# Mutating a nanobody against ribosomal protein S18-alanine N-acetyltransferase

The surface covered by the nanobody included a helix bearing both charged and nonpolar side chains, the neighbouring strands, a long loop and the N-terminus. It belonged to ribosomal protein S18-alanine N-acetyltransferase from an unclassified Polynucleobacter. All structures and binding effects here were computed estimates and would need confirmation by experiment.

Target sequence: MSMQLADLDAVLAIESESHIHPWTRGNFSDSLAAAHWAYCIRPNLDQGKETPGTFLDSHALWAYCILYPAVDELHLLNITVAPKLRKLGLGARIMEAIEGVAAQQKMPRIILEVRATNEPAYALYKKLGYEQIGTRKGYYPANPETGTREDAIVMAKSIKLES

Starting nanobody (VHH) sequence: EVKLVESGGGLVQPGGSLRLSCAASGSISNPNIMGWYRQTPGKQRDLVADISSQKSTRYGDSVKGRFTISRDNTKNTVYLQMNSLKPEDTAVYYCYGLSIFSGVYWGQGTQVTVSS

Structure prediction before any mutation:
Amino acid sequence: MSMQLADLDAVLAIESESHIHPWTRGNFSDSLAAAHWAYCIRPNLDQGKETPGTFLDSHALWAYCILYPAVDELHLLNITVAPKLRKLGLGARIMEAIEGVAAQQKMPRIILEVRATNEPAYALYKKLGYEQIGTRKGYYPANPETGTREDAIVMAKSIKLES
Amino acid sequence: EVKLVESGGGLVQPGGSLRLSCAASGSISNPNIMGWYRQTPGKQRDLVADISSQKSTRYGDSVKGRFTISRDNTKNTVYLQMNSLKPEDTAVYYCYGLSIFSGVYWGQGTQVTVSS
């Protein structure tokens, strides 16, 4: 589902819980104005049927992502899963879905940045076949606890294209 | 409206086999990911298996080697062959589909019971 301005309250609530340096409302609204590919992942609520009523459906928003399509690579700018849903491996499945989009759009590579200190995210990307290709020193804003800027690890994965 | 329709559950003896199927119908054709989670009484819900539209598969650790997931994209249907079933496999099995464009869909669940 395409992210809209009306989604930003829910997005920011999760963003502020999920990151030491959360994106601001302005960052998200700038991505929407730039025509980045921005998606919200929600359970479908219009079923009119019994669902597993408490199967983690207490969250209206499960996850979101921001993608930037360059000429020959897809940049993953933000991917975030609601905290209660992280133990279900939803992050890995969303990454696989994004890789499917890259293949369909003839983009042979996905590139992303992750904080050097975000070991869970780094480990996930390694497990999914991403490889470190560089480091950007001082890329992230200063950590409130240390007062120093943080490096980004740049990772990429080659994508088998669809015919 | 997207609808997931599950079939194939039931009662089986230990060591037996079952085959689950789940068909996606409605406006979504070919979800990026299809598969199953299961919930056992008193436990958290666990990934059983899923498969991408490009046939990339994933399995939960407890079912590797015993369960096989497959997918027919022309029928928007996913199949789970469950072999060497154990009492620990007793659960409600929920089909799910994920589309980055249209969200997450769940089936109503089908009971699998492995009992002597």

Residues were numbered sequentially along each chain, without an antibody numbering scheme. In the starting model, the binder's CDR3 lay along target M1, Y39, R42, N44 and W62, while CDR1 and CDR2 reached the helix at target A97 and R93. Each mutant was built on and compared with the reference, meaning the best design up to that point.

## F101K

The F101K mutant was predicted to gain affinity for the target. In CDR3, binder F101 had packed against target Y39 and V101 and shared a backbone hydrogen bond with target M1. Lysine kept the bond and the Y39 contact but no longer packed against V101. Elsewhere, binder S56 gained a hydrogen bond to target E96, and binder I100 settled against target A97.

The aromatic ring was evidently dispensable. Lysine's methylene chain can rest on a tyrosine while its charged tip stays solvated, and the benefit may have come partly from the neighbouring adjustments. F101K was carried forward as the reference.

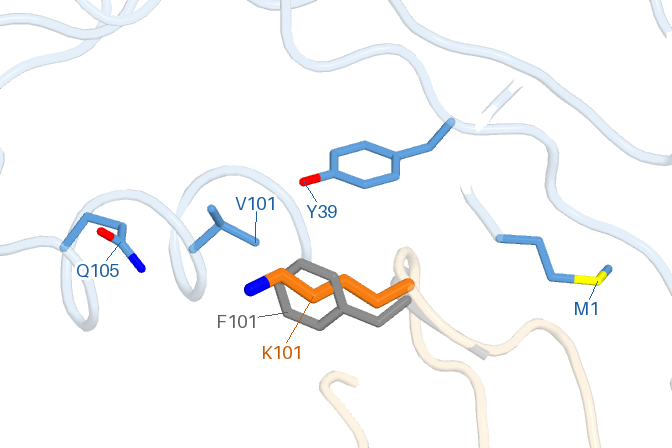
F101K near target M1, Y39, V101 and Q105, with the old side chain in gray, the new one in orange and target residues in blue. Throughout, dashed lines are the polar contacts of just the one model drawn; the text follows the consensus of the predictions, so the two can differ.

## G103V

When G103V was modeled, the complex was severely destabilized. Binder G103, in CDR3, had only grazed target M1, R42 and N44, yet the valine mutant could not be placed on the target with confidence. Glycine permits backbone angles that a β-branched residue resists, so valine may have distorted or crowded the loop between the backbone hydrogen bonds on either side.

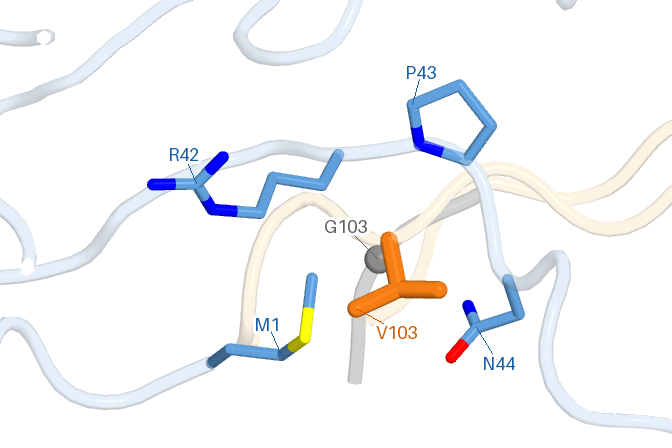
G103V laid onto the earlier design's pose, with target M1, R42, P43 and N44.

## Q54L

The Q54L mutant was expected to bind far less tightly than the reference. Binder Q54, in CDR2, had sat at the edge of the interface, brushing G100 and A103 on the target helix. With leucine, no reliable binding mode emerged. Such light contacts did not explain so large a loss, though a nonpolar side chain may have been a poor match for the glutamates nearby.

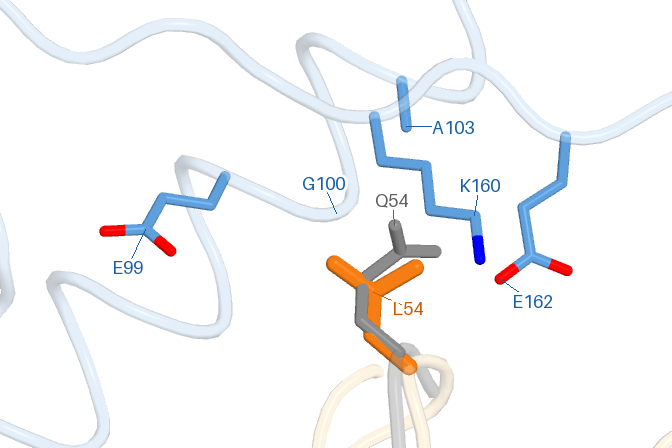
Q54L with target E99, G100, A103, K160 and E162.

## S56W

Given S56W, predicted binding dropped steeply. Binder S56, in CDR2, had hydrogen-bonded to target E96 and, through its backbone, to target R93. The mutant's position on the target was uncertain. Tryptophan removed the hydroxyl and probably demanded more room than was available so close to the helix.

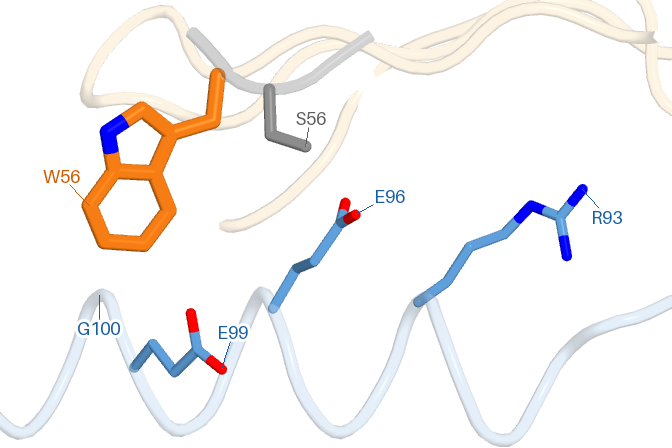
S56W with target R93, E96, E99 and G100.

## Q54I

The sequence containing Q54I bound much more loosely in the calculation. Glutamine's faint contact with target G100 and A103 again gave way to a complex with no dependable arrangement. Isoleucine branches closer to the backbone than leucine does, so their shared result suggested a problem with nonpolar character more than with one particular shape.

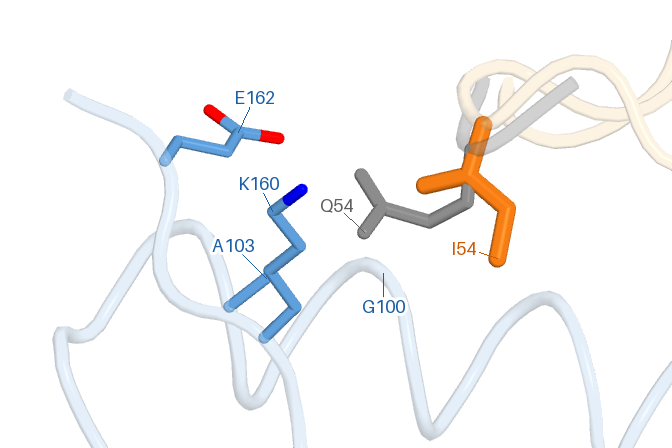
Q54I with target G100, A103, K160 and E162.

## K101R

The K101R mutant was predicted to lose much of its affinity. Binder K101 had rested on target Y39 and bonded to the M1 backbone, whereas arginine yielded no trustworthy docking. Positive charge alone therefore could not account for lysine's advantage. The longer reach of arginine may have fitted poorly, but bulk alone was an unlikely cause, since phenylalanine had been accommodated.

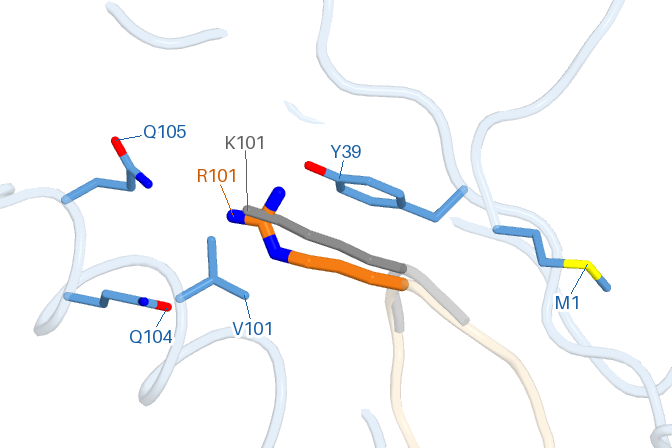
K101R with target M1, Y39, V101, Q104 and Q105.

## Q54Y

Modeling Q54Y left the complex strongly destabilized. Where binder Q54 had skimmed target G100 and A103, tyrosine left the binding mode unresolved. Its hydroxyl did not rescue a rigid, largely hydrophobic side chain, consistent with a site that preferred something flexible and polar.

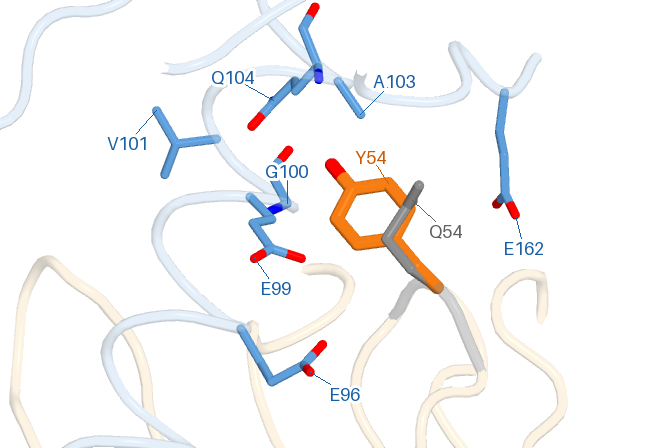
Q54Y laid onto the earlier design's pose, with target E96, E99, G100, V101, A103, Q104 and E162.

## I100A

The I100A mutant was expected to hold the target much less tightly than the reference. Binder I100, in CDR3, had packed against target Y39, A97 and I98, a hydrophobic patch where strand meets helix, and hydrogen-bonded to the M1 backbone. The alanine mutant found no convincing fit. Alanine can offer the same backbone bond, so the loss probably reflected the missing side-chain carbons, marking I100 as a likely hydrophobic anchor.

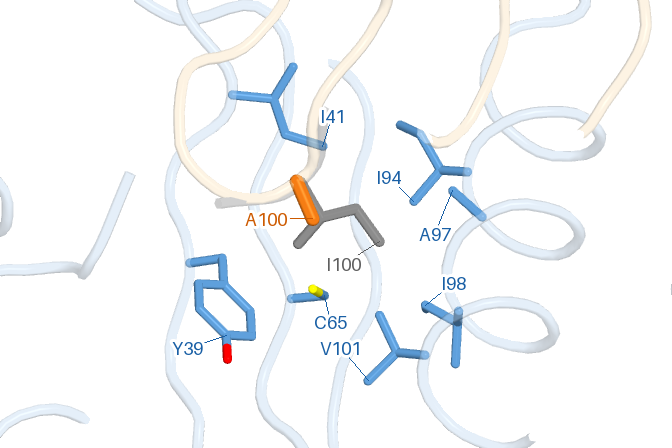
I100A laid onto the earlier design's pose, with target Y39, I41, C65, I94, A97, I98 and V101.

## S52A

With S52A, computed binding fell. Serine and alanine at this CDR2 position both made only marginal contact with target R93 and E96, so the contacts did not explain the decline. A hydroxyl may simply have suited these charged neighbours better, or helped to hold the loop's shape. The reference kept its serine.

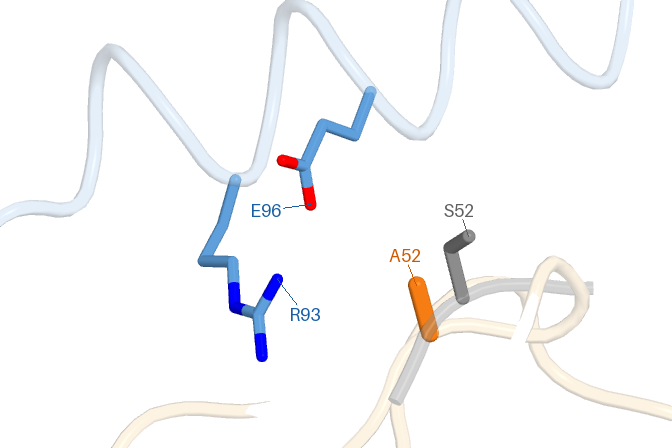
S52A with target R93 and E96.

## V104P

The sequence carrying V104P was predicted to bind far more loosely. Binder V104 had joined CDR3 to target R42 and N44 through backbone hydrogen bonds, with its side chain against target W62. No well-defined complex was obtained with proline. Proline lacks an amide hydrogen and restricts the backbone, so it probably broke this pairing with the target loop.

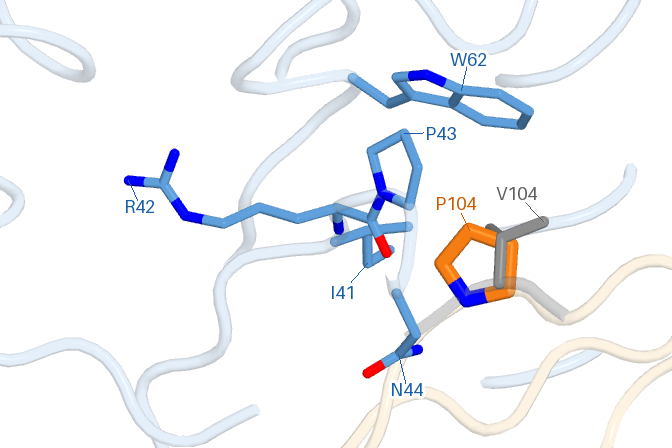
V104P laid onto the earlier design's pose, with target I41, R42, P43, N44 and W62.

## Y105L

The Y105L mutant lost predicted affinity. In CDR3, binder Y105 had both packed against target N44 and hydrogen-bonded to it. Leucine packed against N44 and Q47 but lacked the bond. Binder D50 gained a backbone hydrogen bond to target R93, while binder R45 lost its packing on target P52. On balance, the amide-rich loop seemed to favor a side chain offering a polar group as well as surface area.

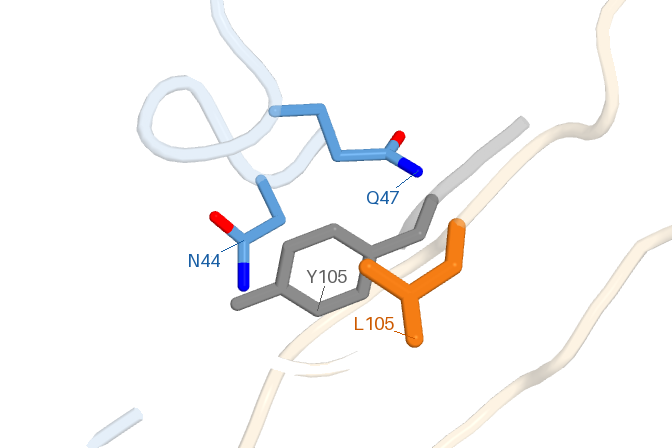
Y105L with target N44 and Q47.

## I51D

When I51D was modeled, the complex became much less stable. Binder I51, in CDR2, had scarcely reached target R93, and the aspartate mutant had no credible placement. Although an acid near an arginine might look attractive, this isoleucine usually points into the nanobody's core. Burying a charge there probably disturbed the support for CDR2.

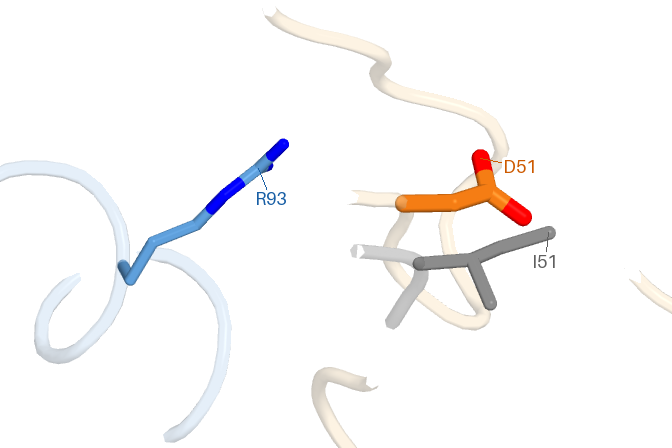
I51D with target R93.

## D50Y

The D50Y mutant was expected to bind much more weakly than the reference. Binder D50, in CDR2, had packed against target R93 and formed a salt bridge with it. With tyrosine, the binder's orientation could not be established. An aromatic ring can stack on arginine, but here it apparently could not replace a compact, oppositely charged partner. The F101K design remained the reference.

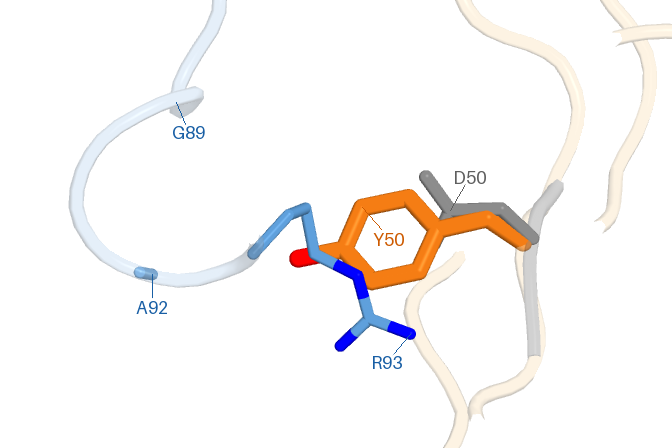
D50Y laid onto the earlier design's pose, with target G89, A92 and R93.

## S53T

Given S53T, predicted binding rose. Binder S53, in CDR2, had made no consistent contact, and threonine only just reached target G100. Binder R45 gained packing on target T54, while binder S56 lost its hydrogen bond to target E96. These mixed changes did not clearly explain the gain, although the added methyl may have steadied the loop beside the helix. S53T joined F101K in the reference.

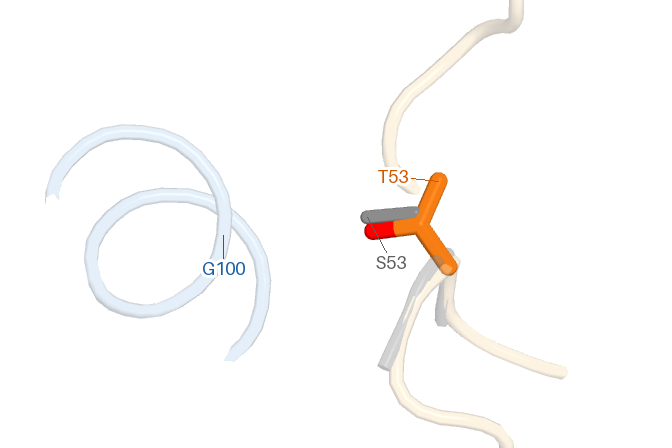
S53T with target G100.

## Q54R

The sequence containing Q54R bound more tightly in the model. In the reference that now included T53, binder Q54 had hydrogen-bonded to the backbone of target E96. Arginine instead formed salt bridges with target E96 and E99 and packed against E99 and G100, despite approaching the like charge of target K157. Binder L98 gained packing on target I41, and binder R45 shifted from target T54 to T51.

A long, flexible, positive side chain plausibly suited this acidic stretch in a way that leucine, isoleucine and tyrosine could not, though those had been tested without T53. Q54R was carried forward.

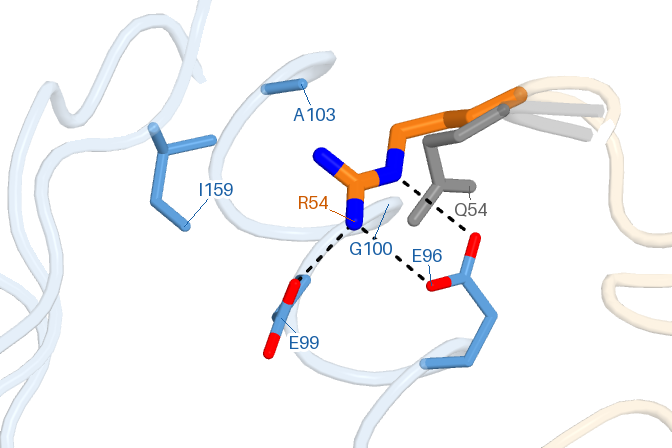
Q54R with target E96, E99, G100, A103 and I159.

## N30R

The N30R mutant was predicted to keep roughly the affinity of the reference. Neither asparagine nor arginine at this CDR1 position engaged the target steadily. The added charge apparently had no partner within reach, and the mutation was not retained.

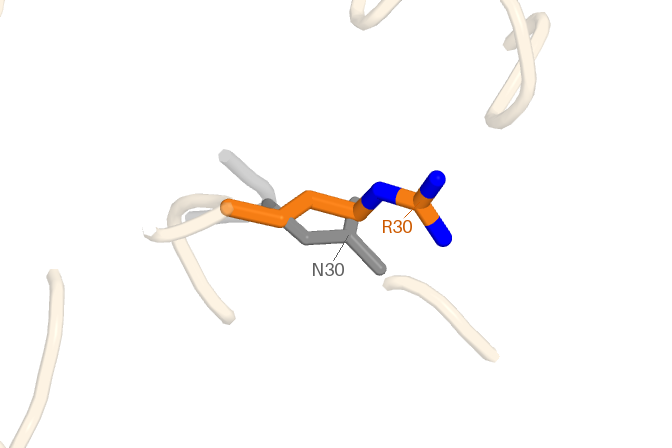
N30R, with no target residue close enough to be drawn.

## K55G

When K55G was modeled, the stability of the complex was essentially unaffected. Although it lay in CDR2, binder K55 had no lasting contact with the target, and neither did glycine. A backbone hydrogen bond from binder V2 to target Q47 disappeared without evident cost. The reference kept its lysine.

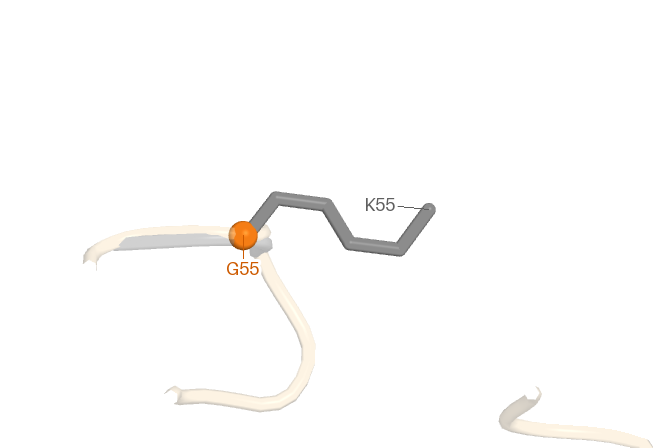
K55G, with no target residue near enough to be shown.

## F101K+S53T+Q54R

The best design overall combined F101K+S53T+Q54R. It was predicted to bind far better than the starting nanobody, and its interface was modeled with confidence.

Final sequence: EVKLVESGGGLVQPGGSLRLSCAASGSISNPNIMGWYRQTPGKQRDLVADISTRKSTRYGDSVKGRFTISRDNTKNTVYLQMNSLKPEDTAVYYCYGLSIKSGVYWGQGTQVTVSS

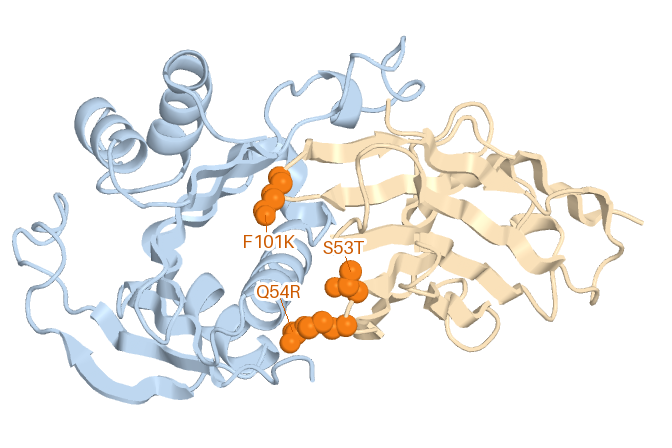
The whole final complex, with the target in pale blue, the binder in pale orange and side chains that differ from the start as orange spheres.

## What the predictions favored for this target

Along the target helix, the predictions favored complementary charges: binder D50 opposite target R93, and binder R54 opposite target E96 and E99. Small hydroxyl-bearing residues suited the rest of that CDR2 face, with S52 bonding to target E96, S56 bonding to target R93, and threonine preferred at 53. Position 51 did better as isoleucine than as an acid.

In CDR3, they favored a substantial hydrophobic side chain at 100 against target Y39, A97 and I98, and lysine over phenylalanine or arginine at 101. Glycine at 103 and a backbone free to hydrogen-bond at 104 appeared to sustain the pairing with target R42 and N44, supported by tyrosine at 105.

The substitutions to avoid, by these predictions, were aromatic bulk at 50 or 56, largely hydrophobic residues at 54, alanine at 52 or 100, valine at 103, proline at 104 and leucine at 105. Binder positions 30 and 55 tolerated the changes tried but offered no predicted gain.